This document concerns a nanobody against the nucleotidyltransferase domain-containing protein from Salinibacter ruber.

Target sequence, numbered from the first residue shown: MTVSATNRSKTPPDTSQFARRIIKRLRGIGVRKIILFGSQVWGEPHSDSDLDVLVVLGDSEDPRTSAEKAALYRRVSRPLRDLQREWPLDLLVHSEGMHRNFRARDSAFVRKVLDEGKVIYDASD

Starting nanobody, numbered sequentially along the chain rather than by an antibody scheme: EVQLVESGGGLVQPGGSLRLSCTTSTSLKRIYALGWYRQAPGKQRELVASIIGPDFITYADSMKGRFTISRDNARNTVFLEMNNLTTEDTAVYYCNAAAYTDTDDDGDYWGQGTQVTVSS

Backbone model:
């Protein structure tokens, strides 16, 4: 019994155009920094891979409850809703304090995100 | 508005090199993407290379290894170094910038273009 593969893979999404659209959609919500990471940045992307995105919000208090964490996440995810339909995003959202804690961890993942991730927006520039 | 001025185009023989420059007029802190596009006669404009934010650089597949995009932040200038040129690289090359503006919808700005002609 032989199974034949007949479907063509989708063309990989254009990461640079999606990055531009992400930055544009997040105008005015107080973003400090946006970092792309994961397979689309570190490896050979393919059309089925999610785009891994870390957004650091400035001028936000650190969340203390699950509801406050959800509100922080929705502040970022809501403007990106239509983009997520086109290319699924693995979205991480940090307050400034959450990001300081993230940076302070000494794990292989954290080091790779910070050292090899691609910063596509930085408000301090 | 953001103004972009390209220079460095011209006539070059196959196998040759050119360096394009694009100077932005802006003190706007909201330029978040810079890039080079090209349009050959009878074809659609296509991406050549881009820089998004401080360090995310992308090349179209056919330009990898031959073309290098770079920037000089002190002079508000983006460059395209083109090596090993072929006749298929003949096109008008355009500089592009994306920026936040007072009018949220006018984020893309284009230069007038510089002609690159690769011919024996």
């Amino acid at each position: 019994m032989t199974v034949s593969a007949t479907n063509r893979s989708k063309t990989p999404p254009d990461t640079s155009q999606f990055a531009r659209r992400i930055i544009k959609r997040l105008r005015g919500i107080g973003v400090r920094k946006i970092i792309l990471f994961g397979s689309q940045v570190w490896g050979e992307p393919h059309s089925d891979s999610d785009l891994d995105v870390l957004v650091v919000l400035g001028d936000s208090e650190d969340p203390r409850t699950s509801a406050e964490k959800a509100a922080l996440y929705r502040r970022v995810s809501r403007p990106l809703r239509d983009l997520q339909r086109e290319w699924p995003l693995d979205l991480l959202v940090h307050s400034e304090g959450m990001h300081r804690n993230f940076r302070a961890r000494d794990s292989a993942f954290v080091r790779k995100v910070l050292d090899e991730g691609k910063v596509i927006y930085d408000a301090s520039d | 508005e953001v103004q972009l001025v390209e220079s460095g185009g011209g006539l070059v023989q196959p196998g040759g090199s050119l360096r394009l420059s694009c100077t932005t007029s802006t003190s706007l802190k909201r330029i978040y993407a810079l890039g080079w596009y090209r349009q050959a006669p009878g074809k659609q404009r296509e991406l050549v290379a881009s820089i998004i934010g401080p360090d995310f650089i992308t090349y179209a597949d056919s330009m990898k290894g031959r073309f290098t995009i770079s920037r000089d932040n002190a002079r508000n200038t983006v460059f395209l170094e083109m090596n090993n040129l072929t006749t298929e690289d003949t096109a008008v090359y355009y500089c592009n910038a994306a920026a936040y503006t007072d009018t949220d919808d006018d984020g893309d700005y284009w230069g007038q273009g510089t002609q690159v002609t690769v011919s024996s």

Every structure and every effect on binding described here is inferred by computation; none has been observed in an experiment.

The starting nanobody is the first running best, and the first mutant is F56L, in CDR2. Predicted affinity rises, so L56 is carried forward. In the starting model F56 lies against the target's T15, A19, L36, K118 and I120. L56 keeps only K118 and I120, while its neighbor D55 gains contact with K118 and V119, including a backbone-to-backbone H-bond with V119. A plausible reading is that the smaller side chain still offers a greasy surface to I120 while letting D55 sit closer to the strand.

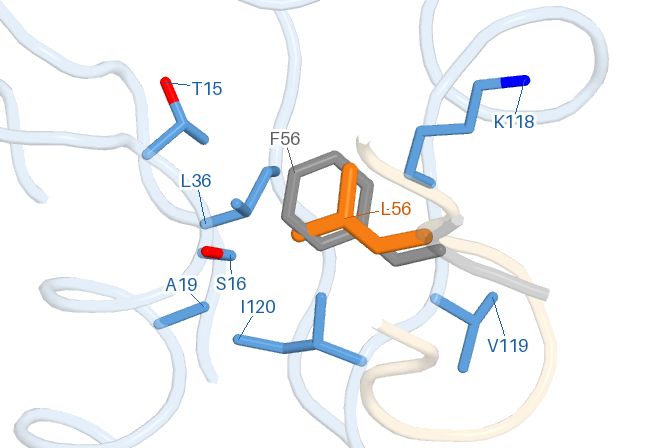
F56L in close-up, with the old side chain in gray, the new one in orange and the target's T15, S16, A19, L36, K118, V119 and I120 in blue. The close-ups each come from a single predicted structure, whose polar contacts are dashed; the text follows the consensus of the predictions, so the two can differ.

The next mutant is I52Y, also in CDR2. Predicted affinity falls sharply, and the running best stays as it is. I52 nestles against S16, A19 and R20 on a target helix and I120 on a strand. With Y52 the model no longer places the complex with confidence, so no new contacts can be read from it. Tyrosine is much larger than isoleucine and carries a polar hydroxyl, and this crowded spot probably has little room for it.

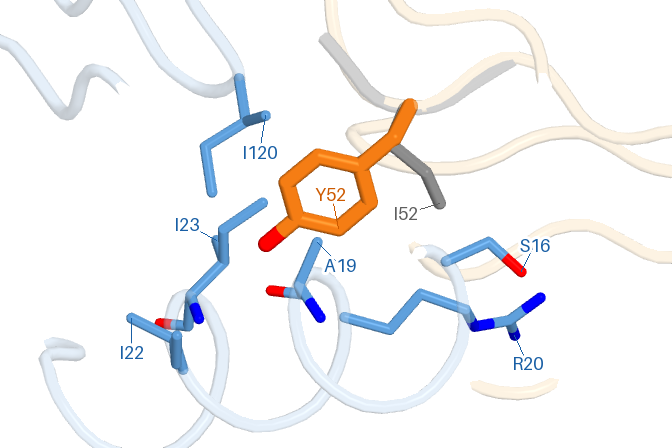
I52Y laid onto the earlier design's pose, with the target's S16, A19, R20, I22, I23 and I120.

D55I/D105E pairs a CDR2 replacement with one in CDR3. Predicted binding is greatly reduced, and neither replacement is kept. In the running best, D55 touches K118 and V119, its side chain H-bonds to the backbone of V119, and the two backbones also H-bond to each other. D105 rests against the target's R27. Confidence in the placement is lost with the pair. Isoleucine cannot supply the side-chain H-bond or the negative charge near K118, which may explain much of the drop, but this mutant cannot separate it from D105E.

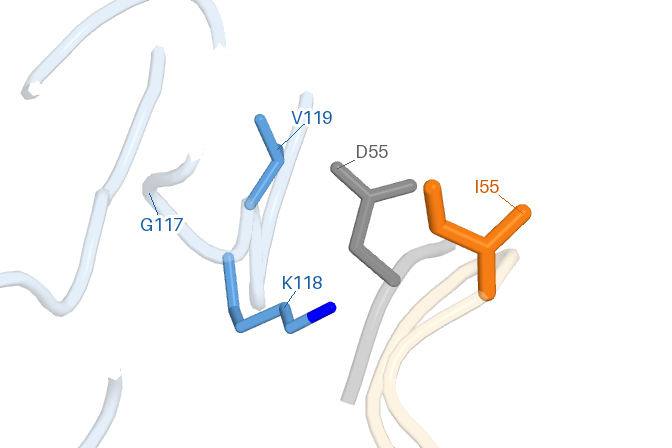
D55I laid onto the earlier design's pose, with the target's G117, K118 and V119.

Y32L/D55E changes CDR1 and CDR2 together. Predicted affinity falls, though less drastically, and both replacements are dropped. E55 reproduces all of D55's contacts with K118 and V119. L32 still meets I23, as Y32 does, and adds K24. The losses are elsewhere: the backbone H-bond between G53 and I120, the H-bond from N96 to R20, and the one from the side chain of Y100 to the backbone of I23. Since E55 holds its place, the loss of the aromatic ring at 32 is the likelier cause, but the pair leaves that unproven.

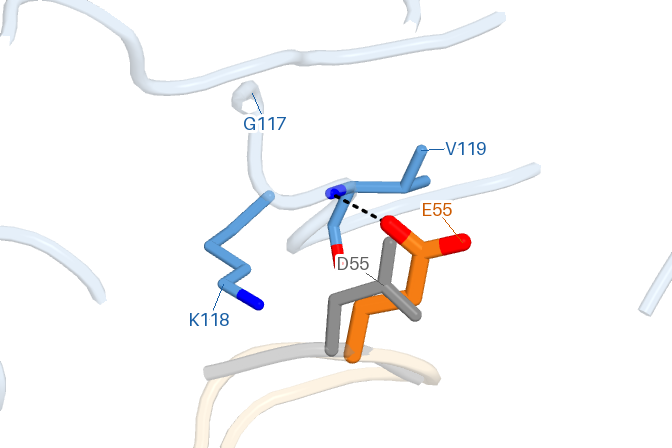
D55E in close-up, with the target's G117, K118 and V119.

I52V/T58V trims one CDR2 side chain and swaps a polar one for a nonpolar one of similar size. Predicted binding is improved, and both replacements join the running best. V52 keeps S16, A19 and I120 but gives up R20; V58 touches S16 just as T58 does. The contacts do not grow, so they give no direct explanation. Perhaps two compact, nonpolar side chains simply suit this packed surface, but the pair does not show which one matters.

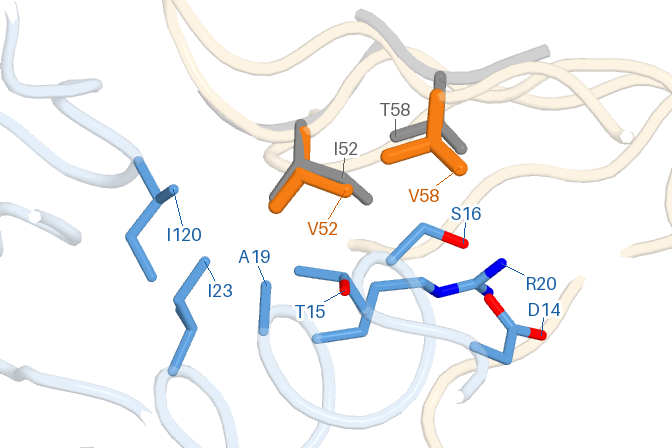
I52V and T58V in close-up, with the target's D14, T15, S16, A19, R20, I23 and I120.

L28F/R30N/D55E/D104S spreads four replacements over all three CDRs. Predicted affinity rises again, and all four are carried forward. Positions 28 and 30 in CDR1 and 104 in CDR3 have no lasting contact with the target before or after. E55 keeps every contact D55 makes with K118 and V119, and the backbone H-bond between G53 and I120 disappears. The contacts therefore leave the gain unexplained, and no single replacement can claim it. What the mutant does show is that E55 is compatible with a better prediction.

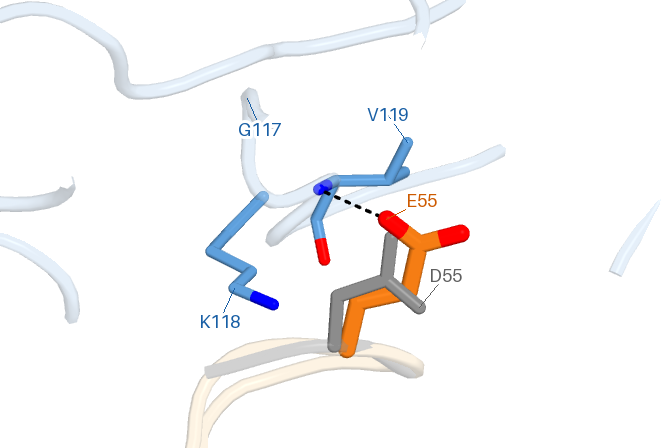
D55E in close-up, with the target's G117, K118 and V119.

K29R/E55D/T101E/D105E is tested against that new running best. Predicted binding is reduced, and none of the four is kept. D55 recovers the same contacts as E55, and positions 29 and 105 touch nothing steadily in either version. The visible change is in CDR3, where the backbone of T101 H-bonds to R27 but E101 only grazes it. Because any residue has a backbone, this loss suggests a shift in the loop rather than a missing side-chain group. Its share of the drop is uncertain.

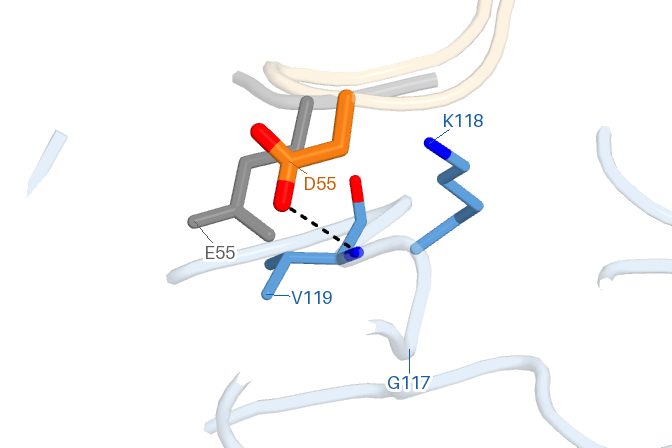
E55D in close-up, with the target's G117, K118 and V119.

L56M/A98W/D102Y/D106Y alters one CDR2 position and three in CDR3. Predicted affinity falls steeply, and the running best is unchanged. Before the change, L56 covers K118 and I120, D106 lies against K24, and A98 and D102 make only slight contact with R20 and R27. Afterwards the complex has no reliable placement. Three large aromatic rings enter CDR3 at once, which may be more bulk than the interface can absorb, but the blame cannot be divided among the four.

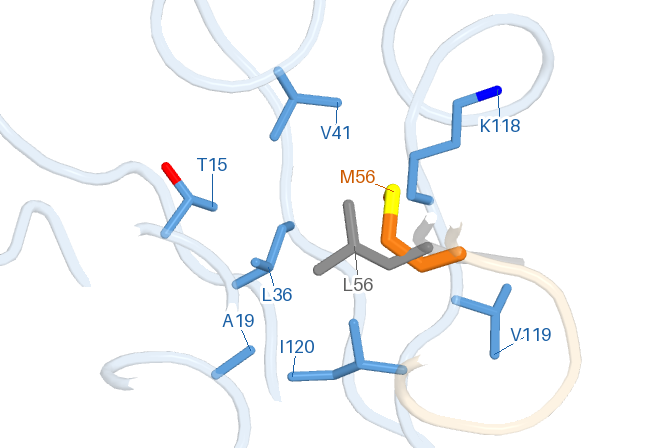
L56M laid onto the earlier design's pose, with the target's T15, A19, L36, V41, K118, V119 and I120.

D106W tests one of those CDR3 positions alone, with a different aromatic residue. Predicted binding is again greatly reduced, and D106 stays. In the running best it sits against the target's K24; with W106 the modelled pose cannot be trusted. Aspartate is small and negatively charged beside a positive lysine, whereas tryptophan is bulky and uncharged, so the swap probably costs both fit and favorable charge.

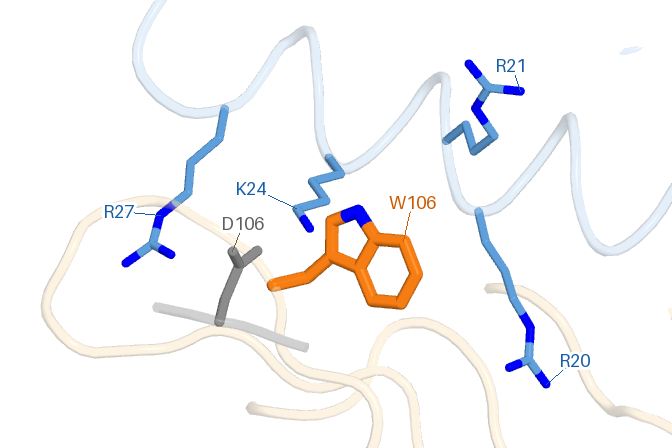
D106W laid onto the earlier design's pose, with the target's R20, R21, K24 and R27.

E55D/V58T/T101E/T103D reverts two CDR2 positions and adds two acids to CDR3. Predicted affinity drops by a large margin, and the set is rejected. D55 matches E55's contacts, T58 still meets S16, and S50 even gains an H-bond to S16. E101, however, loses the backbone H-bond to R27 altogether, while position 103 has no steady contact in either version. The lost H-bond is the one visible deficit, and it seems small for so large a fall.

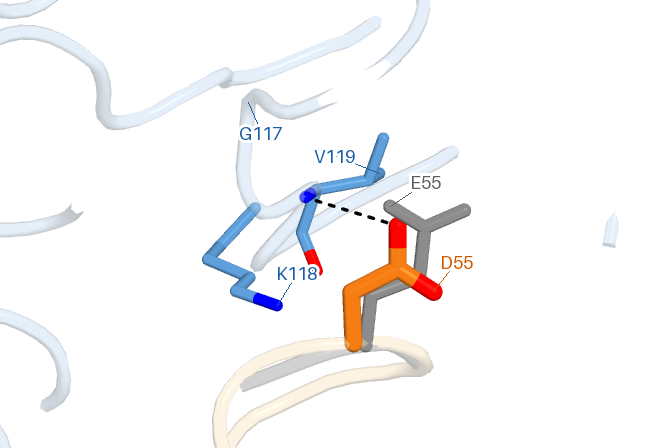
E55D in close-up, with the target's G117, K118 and V119.

G35E/V52H/E55R/T101V touches all three CDRs. Predicted binding is much worse, and nothing is carried forward. In the running best, G35 just reaches R20, V52 sits against S16, A19 and R20, E55 holds K118 and V119, and the backbone of T101 H-bonds to R27. None of these can be followed into the mutant, whose pose is uncertain. E55R puts a positive charge where a negative one faces K118, so repulsion is a reasonable suspect, though only one among four replacements.

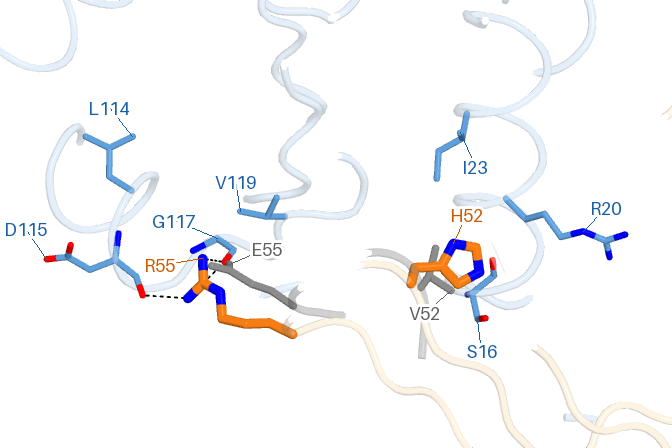
V52H and E55R in close-up, with the target's S16, R20, I23, L114, D115, G117 and V119.

S50L is a single replacement in CDR2. Predicted affinity falls sharply, and S50 is retained. S50 H-bonds to the target's R20; L50 still touches R20 but cannot H-bond through its side chain. The framework residue Y37 gains an H-bond to R20, which evidently does not make up the difference in the prediction. A small polar side chain appears to suit this arginine better than a larger greasy one.

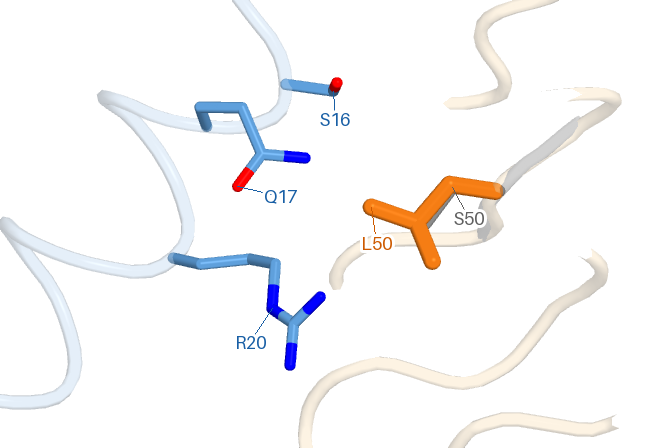
S50L, with the old binder laid onto the new pose and the target's S16, Q17 and R20.

A33P/S50A changes two neighbors of that same arginine. Predicted binding is greatly reduced, and both original residues stay. A33, in CDR1, rests against R20, and S50 H-bonds to it; the mutant has no dependable pose. Alanine at 50 is small but lacks the hydroxyl, which fits the idea that the H-bond matters. Proline also restricts the backbone at 33, so the two effects remain tangled.

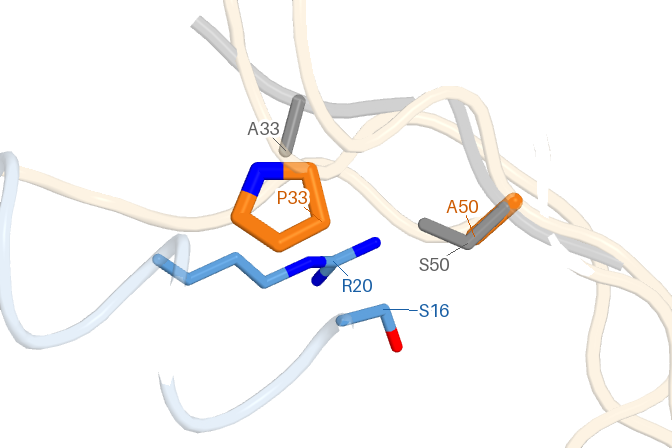
A33P and S50A laid onto the earlier design's pose, with the target's S16 and R20.

V52Y/Y100W enlarges a side chain in CDR2 and exchanges one aromatic for another in CDR3. Predicted affinity falls heavily, and the running best holds. V52 lies against S16, A19 and R20; Y100 touches I23 and R27, and its side chain H-bonds to the backbone of I23. Neither set of contacts can be traced in the mutant. Tyrosine at 52 already fails alone in the earlier I52 background, so its bulk is a likely contributor, but the effect of W100 is not isolated.

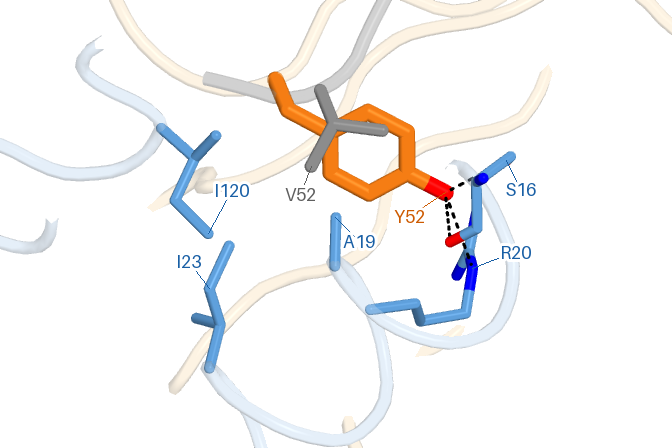
V52Y in close-up, with the target's S16, A19, R20, I23 and I120.

E55I puts a nonpolar side chain at 55 with nothing else changed. Predicted binding is far weaker, and E55 stays. E55 touches K118 and V119, H-bonds through its side chain to the backbone of V119, and shares a backbone-to-backbone H-bond with it. The model finds no trustworthy arrangement for I55. Here the loss belongs to this one replacement, and the likeliest reason is that isoleucine has neither the charge nor the H-bonding group of an acid.

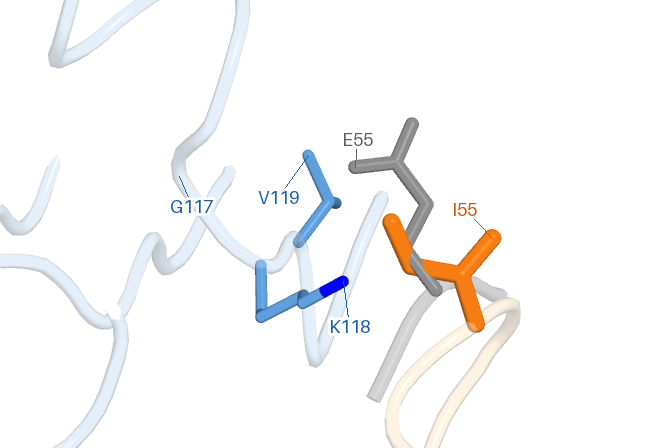
E55I in close-up, with the target's G117, K118 and V119.

A33E/V52L/G53K/P54L alters CDR1 and three adjacent CDR2 positions. Predicted affinity falls sharply, and none of the four is adopted. A33 sits on R20, V52 on S16, A19 and R20, and P54 on V119 and I120, with G53 only brushing those last two. The mutant gives no secure pose to compare. Each replacement is larger than the residue it removes, so crowding is a fair guess, but no single position can be held responsible.

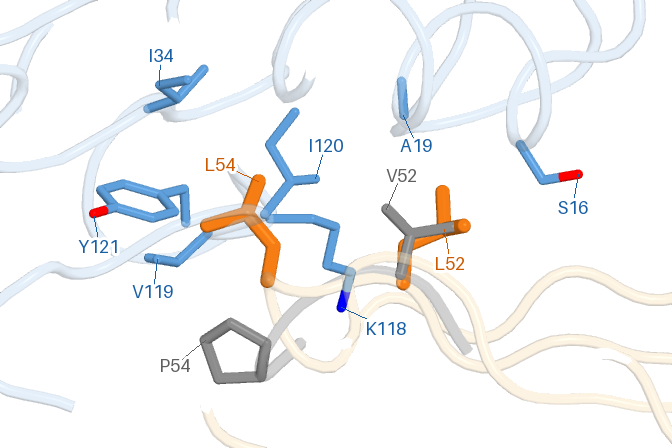
V52L and P54L laid onto the earlier design's pose, with the target's S16, A19, I34, K118, V119, I120 and Y121.

The overall best is therefore the running best formed by F56L, then I52V/T58V, then L28F/R30N/D55E/D104S. Its predicted affinity is far higher than that of the starting nanobody, and its modelled interface is confident.

Final nanobody sequence: EVQLVESGGGLVQPGGSLRLSCTTSTSFKNIYALGWYRQAPGKQRELVASIVGPELIVYADSMKGRFTISRDNARNTVFLEMNNLTTEDTAVYYCNAAAYTDTSDDGDYWGQGTQVTVSS

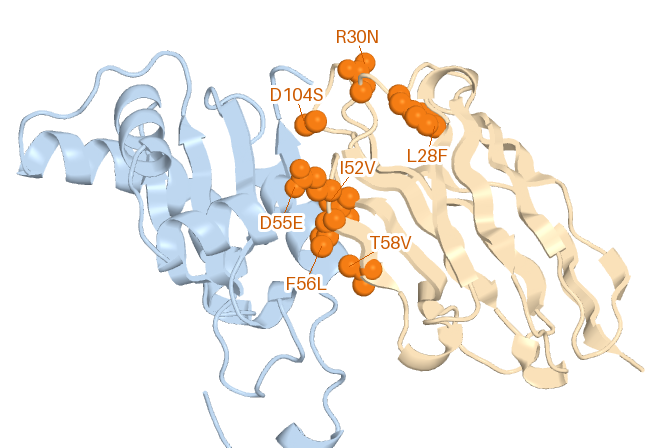
The whole final complex, with the target in pale blue, the binder in pale orange and the side chains that differ from the start shown as orange spheres.

What this target wants, as far as the predictions show, is a compact CDR2 set between a helix and a strand. At 55 they favor an acid, which can H-bond to the backbone of V119 beside K118; isoleucine fails there alone, while the choice between aspartate and glutamate is never isolated. At 56 they favor leucine over phenylalanine. At 52 they favor a small nonpolar side chain such as valine or isoleucine, and tyrosine is clearly disfavored. At 50 they favor serine, which H-bonds to R20; leucine fails alone, and alanine fails alongside A33P. Valine at 58 is only provisionally useful, since it arrives together with I52V.

In CDR3, D106 beside K24 is worth keeping, and tryptophan there is a poor exchange. Y100 and the backbone contact of T101 with R27 look valuable, as do Y32 and A33 in CDR1, but every replacement at those four positions comes in company, so the case for them is weaker. The things to avoid are bulk at 52 and 106, and the loss of H-bonding groups at 50 and 55. The gain that comes with the changes at 28, 30, 55 and 104 is a reminder that contacts alone do not explain every prediction.